# Mutating a minibinder against a DUF6911 family protein

The binder covers a surface formed by the target's N-terminal helix and the helix, strand and loops near its C-terminus, where nonpolar side chains lie among charged ones. The target is a DUF6911 family protein from Pseudomonadota, possibly a single domain of it.

Target: MDTRIRMEEMIKNKKDGPTIFELSYLIKINDHSSKNIINPKINETRAALECAFENGGYVHLDIYSEDGFFLERLDMTSIGKKYRLVYLRFYCDYKEQLYEWWEPGDSPFRDFVRFGDDNWDARTVCSDISVAQDIFEELLTSGDLISGLLQMRSDWNPKP

Starting 91-residue minibinder: MRTPREERIVEALLDVGSEIDRIREEKPDPEVEQDLRYILTYLEAAAKAVSKEDFDLAVEIIKKMAPKVKKFVEKYPEFQALYDILEPFLQ

All structures and binding effects described here are computed, and none is measured. Each step mutates the baseline, the best design so far, and is compared with it.

## Step 1: T41Y and K48R

In binder helix 2, T41 hydrogen-bonds to the backbone of target M152, and K48 forms a salt bridge with target D144. The double mutation is computed to be strongly unfavorable. No reliable pose emerges; tyrosine may be too large for this site, although the arginine could also be responsible.

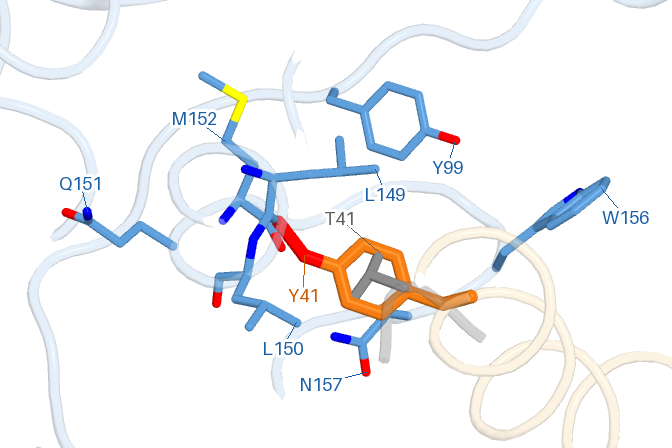
T41Y near target Y99, L149 and M152, with the old side chain gray, the new one orange and target residues blue. In every panel, a dashed line is a polar contact in that particular model; only those that persist from model to model count as bonds in the text.

## Step 2: A45L and V50L

Also in helix 2, A45 touches target I146 and L150, and V50 touches target I11. Predicted affinity is lower. The leucines still meet I146 and I11, but the pose shifts and binder E44 loses its hydrogen bond to target Y99, suggesting that the added bulk displaces the helix.

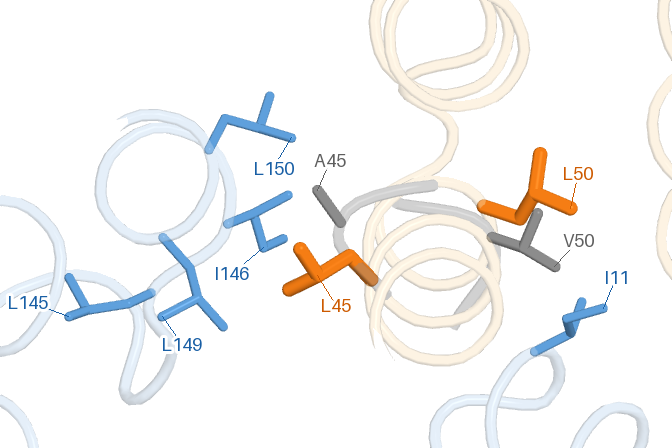
A45L and V50L with target I11, I146 and L149.

## Step 3: K52W and K64L

K52 in helix 2 rests on target I146, while K64 in helix 3 has no lasting contact. The pair is predicted to be advantageous and enters the baseline. W52 spreads across target K14, S142 and I146, whereas L64 only grazes target L150. The broad ring plausibly helps, though its effect is not isolated.

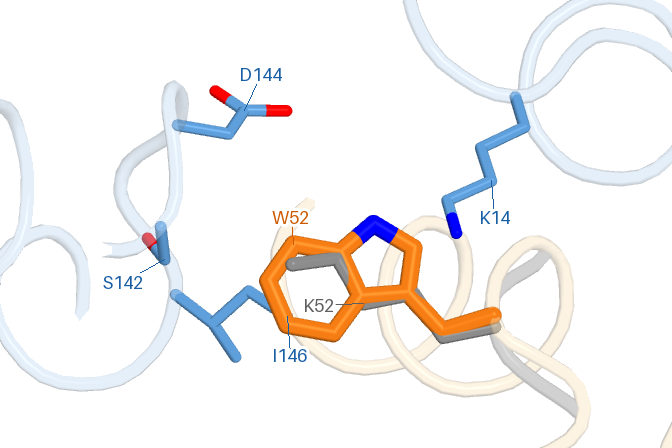
K52W with target K14, S142 and I146.

## Step 4: T41L and L64Y

T41 bonds to the target's M152 backbone, and L64 brushes target L150. By the model, this variant is far less likely to bind. It finds no dependable pose. As in step 1, a larger residue replaces the threonine, hinting that its size or hydroxyl matters.

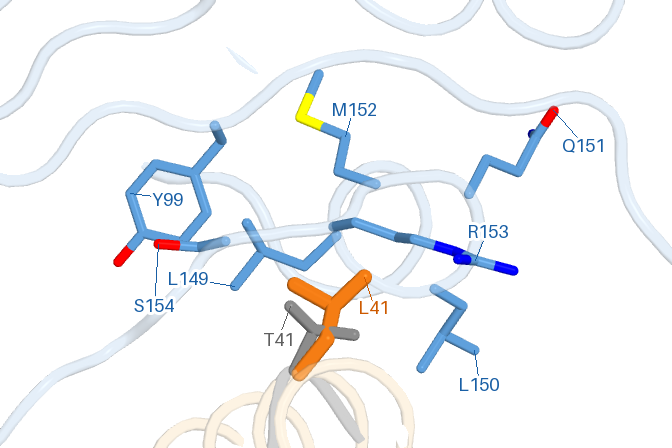
T41L laid onto the earlier design's pose, near target M152, R153 and S154.

## Step 5: R24M and A45M

R24 in helix 1 hydrogen-bonds to target T3, and A45 sits against target I146. These mutations are predicted to be very damaging. The model cannot place the binder with confidence. Crowding at position 45 would fit step 2, but the lost hydrogen bond may contribute.

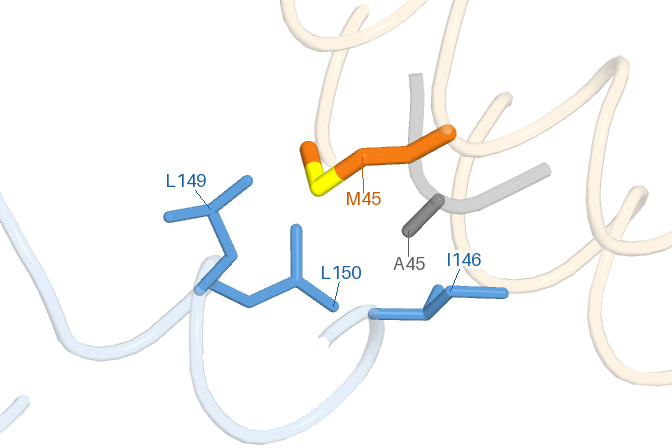
A45M near target I146, L149 and L150.

## Step 6: L14E and R24M

L14 in helix 1 lies against target R4, M7, E8 and I11, while R24 bonds to target T3. The result is computed to be unfavorable. E14 gains a salt bridge to R4 but sits near the like-charged E8, and M24 makes no stable contact. The new ion pair probably cannot offset the lost nonpolar packing.

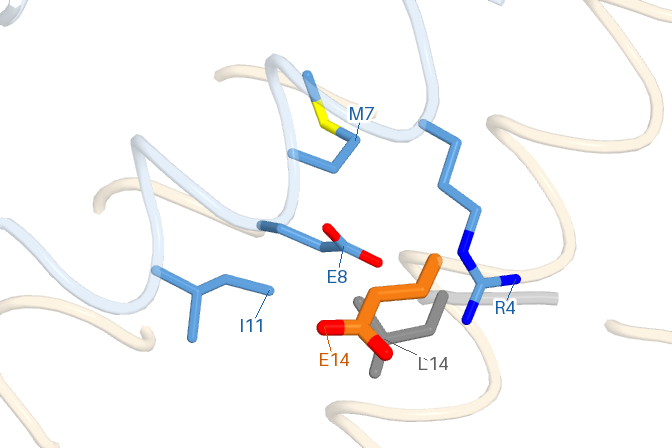
L14E with target R4, M7, E8 and I11.

## Step 7: R24F and L40F

R24 still bonds to target T3, and L40 in helix 2 touches target W156. Predicted affinity is higher, and both mutations are kept. F24 meets target P158, while F40 reaches target T3, R6, S154 and W156. The rings seem to fill space between the target's two ends, and the arginine's hydrogen bond appears dispensable.

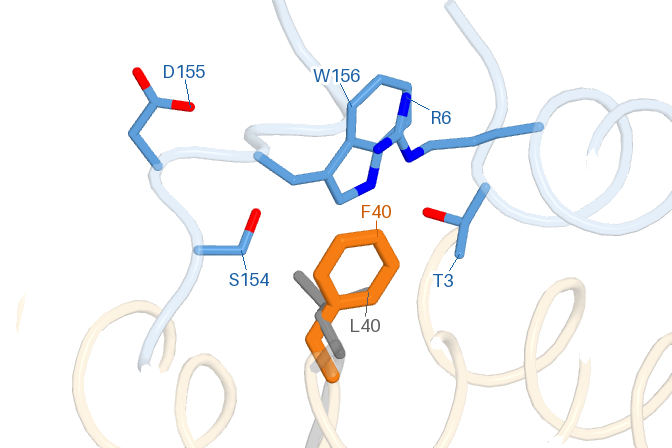
L40F with target T3, R6, S154 and W156.

## Step 8: Y38K and W52Y

In helix 2, Y38 lies on target R153, and W52 now rests on target K14. The combination is predicted to be helpful and becomes the baseline. K38 forms a salt bridge with target D106, despite the nearby positive R153. Y52 touches target K14 and I146 and hydrogen-bonds to target D144. Either new polar contact could account for the gain.

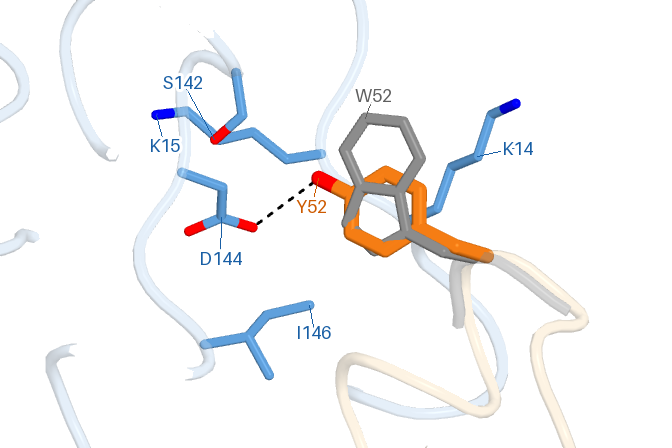
W52Y with target K14, D144 and I146.

## Step 9: S18A and A47L

S18 in helix 1 hydrogen-bonds to target R4, and A47 in helix 2 skims target M7, M10 and I11. Predicted affinity is much lower. L47 presses on all three, but A18 cannot form the hydrogen bond, and binder L14 and D21 also lose bonds to the target's N-terminal helix. The leucine may wedge the helices apart.

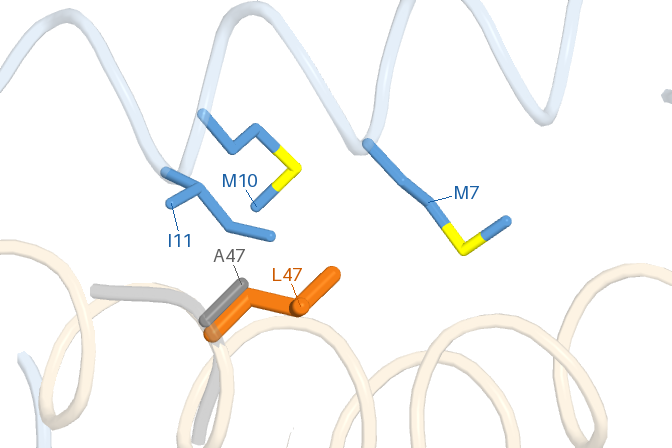
A47L with target M7, M10 and I11.

## Step 10: R37E and E44D

In helix 2, R37 bonds to the backbone of target W156. E44 forms a salt bridge with target R6 and hydrogen-bonds to target Y91 and Y99. The mutations are predicted to be very harmful. E37 cannot donate the backbone bond, and D44 keeps R6 and Y99 but loses Y91, probably because it is shorter.

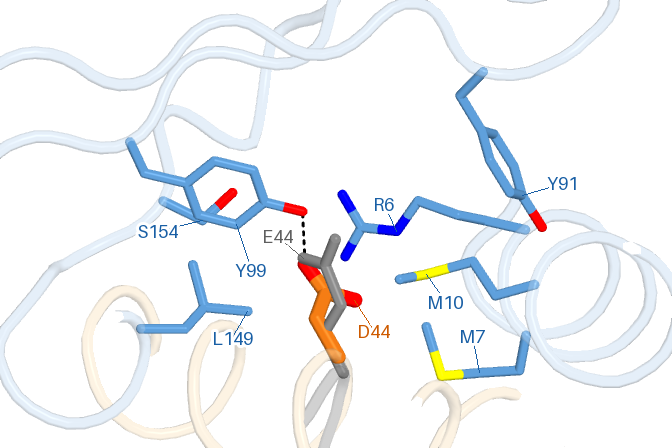
E44D with target R6, Y91 and Y99.

## Step 11: I20V and S51T

I20 in helix 1 touches target T3, and S51 in helix 2 touches target I11 and K14. These conservative changes are computed to be highly unfavorable. V20 retains T3, while T51 trades I11 for a bond to the target's M10 backbone. The contacts do not explain so large an effect.

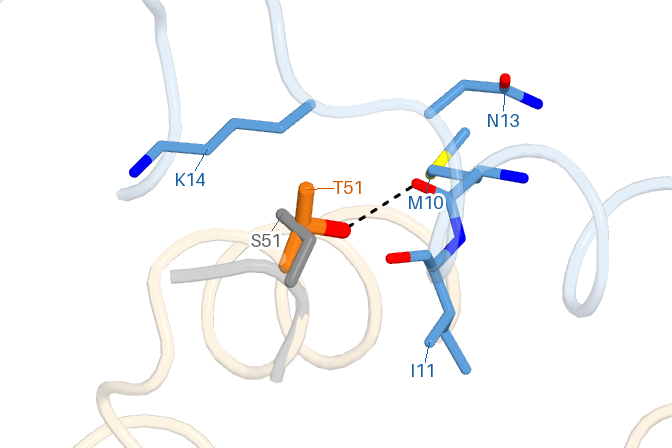
S51T with target M10, I11 and K14.

## Step 12: R2E and S51D

R2, in the binder's N-terminal loop, scarcely reaches target I11, while S51 lies on target I11 and K14. The model rates this variant much less likely to bind. E2 has no persistent contact, and D51 bonds to the backbone of target N13 and K14. Binder R37 and F40 lose contacts, so anything larger than serine may disturb how helix 2 sits.

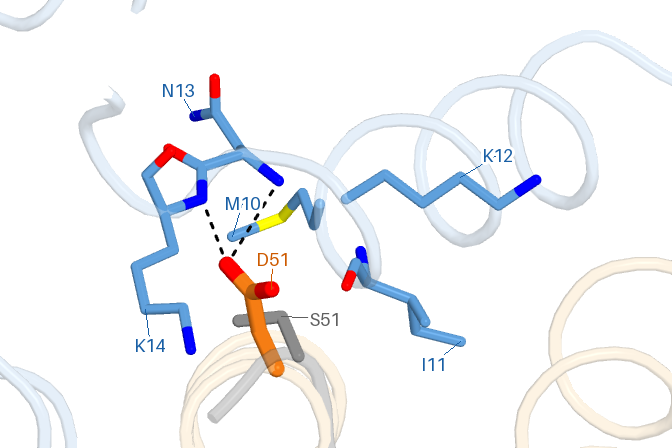
S51D with target I11, N13 and K14.

## Step 13: D21W and K48V

D21 in helix 1 hydrogen-bonds to the backbone of target M1, T3 and R4. K48 pairs with target D144 and lies along target M10, I146 and L149. Replacing both is predicted to be severely damaging. W21 touches target M1, D2 and P158, and V48 reaches only D144 and I146. Such packing seems a poor substitute for the hydrogen bonds and salt bridge.

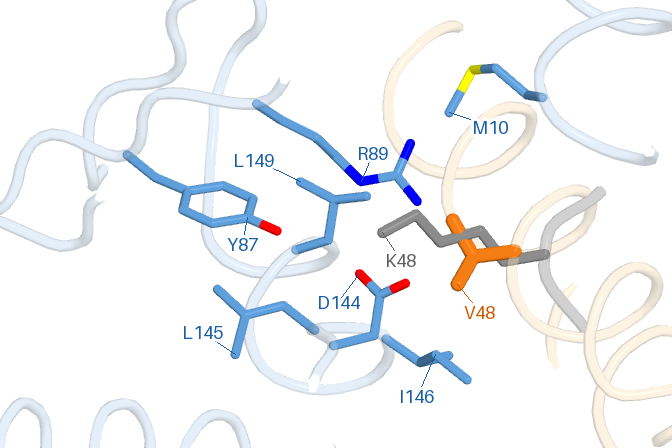
K48V with target M10, D144, I146 and L149.

## Step 14: F24N and K38Q

F24 covers target P158, and K38 pairs with target D106. Predicted affinity is lower. N24 holds no contact, and the neutral Q38 stays on target R153 without the salt bridge. Either loss could explain the decline.

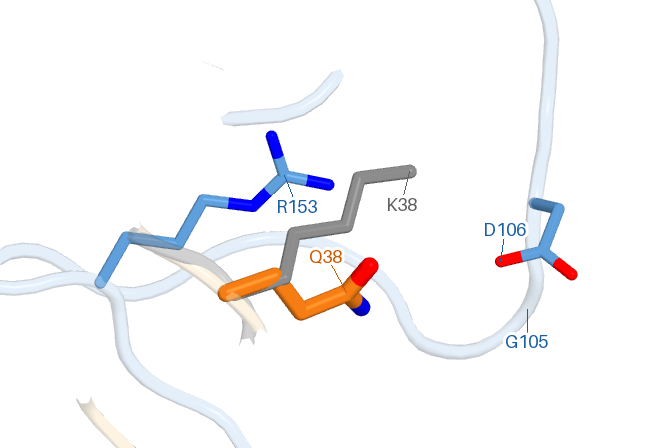
K38Q with target D106 and R153.

## Step 15: Y52E and K68Y

Y52 bonds to target D144, and K68 in helix 3 forms a salt bridge with target D106. The pair is predicted to be highly harmful. E52 places a negative charge beside D144, and Y68 only grazes D106. Both mutations plausibly spoil the match to these acidic loops.

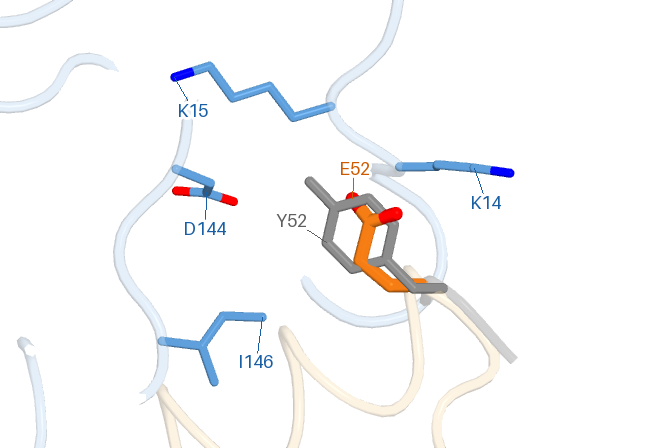
Y52E with target K14, D144 and I146.

## Step 16: D21T and Y52W

D21 bonds to the backbone of target M1, T3 and R4, while Y52 contacts target K14, D144 and I146. This change is computed to be unfavorable. T21 bonds to target D2 and T3 but loses M1 and R4. W52 keeps a bond to D144 without touching K14 or I146. Both replacements appear to fit less completely.

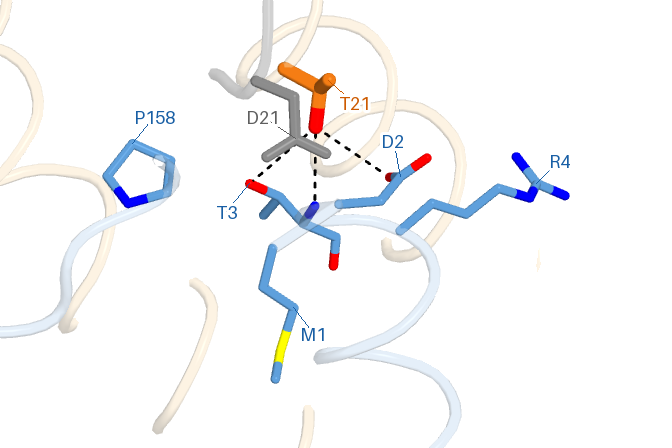
D21T with target M1, D2, T3 and R4.

## The resulting design

The best design comes from step 8 and carries R24F, Y38K, L40F, K52Y and K64L. Its predicted affinity is much higher than the starting design's, and its interface is modelled with confidence.

Final sequence: MRTPREERIVEALLDVGSEIDRIFEEKPDPEVEQDLRKIFTYLEAAAKAVSYEDFDLAVEIIKLMAPKVKKFVEKYPEFQALYDILEPFLQ

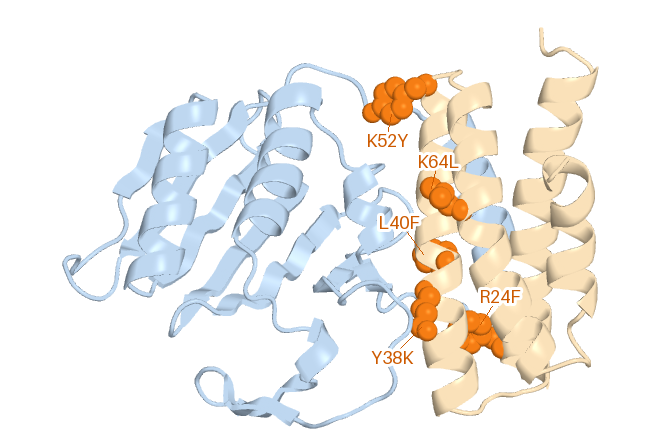
The whole final complex, with the target pale blue, the binder pale orange and side chains that differ from the start as orange spheres.

## What this target wants from a binder

Because mutations come in pairs, preferences at single positions remain inferences. Along binder helix 2, the predictions favor small residues at T41, A45, A47 and S51, and the full reach of E44 toward target R6, Y91 and Y99. They favor lysines at binder positions 38 and 68 for target D106 and at 48 for target D144, with R37 bonding to the target's W156 backbone.

Aromatic rings are favored where there seems to be room: binder F24 on target P158, F40 by target W156, and Y52 beside target D144. In helix 1, nonpolar L14 and hydrogen-bonding S18 and D21 suit the target's N-terminal helix. The predictions argue against enlarging the small residues of helix 2, placing an acid beside target E8 or D144, or giving up the hydrogen bonds at the target's N-terminus.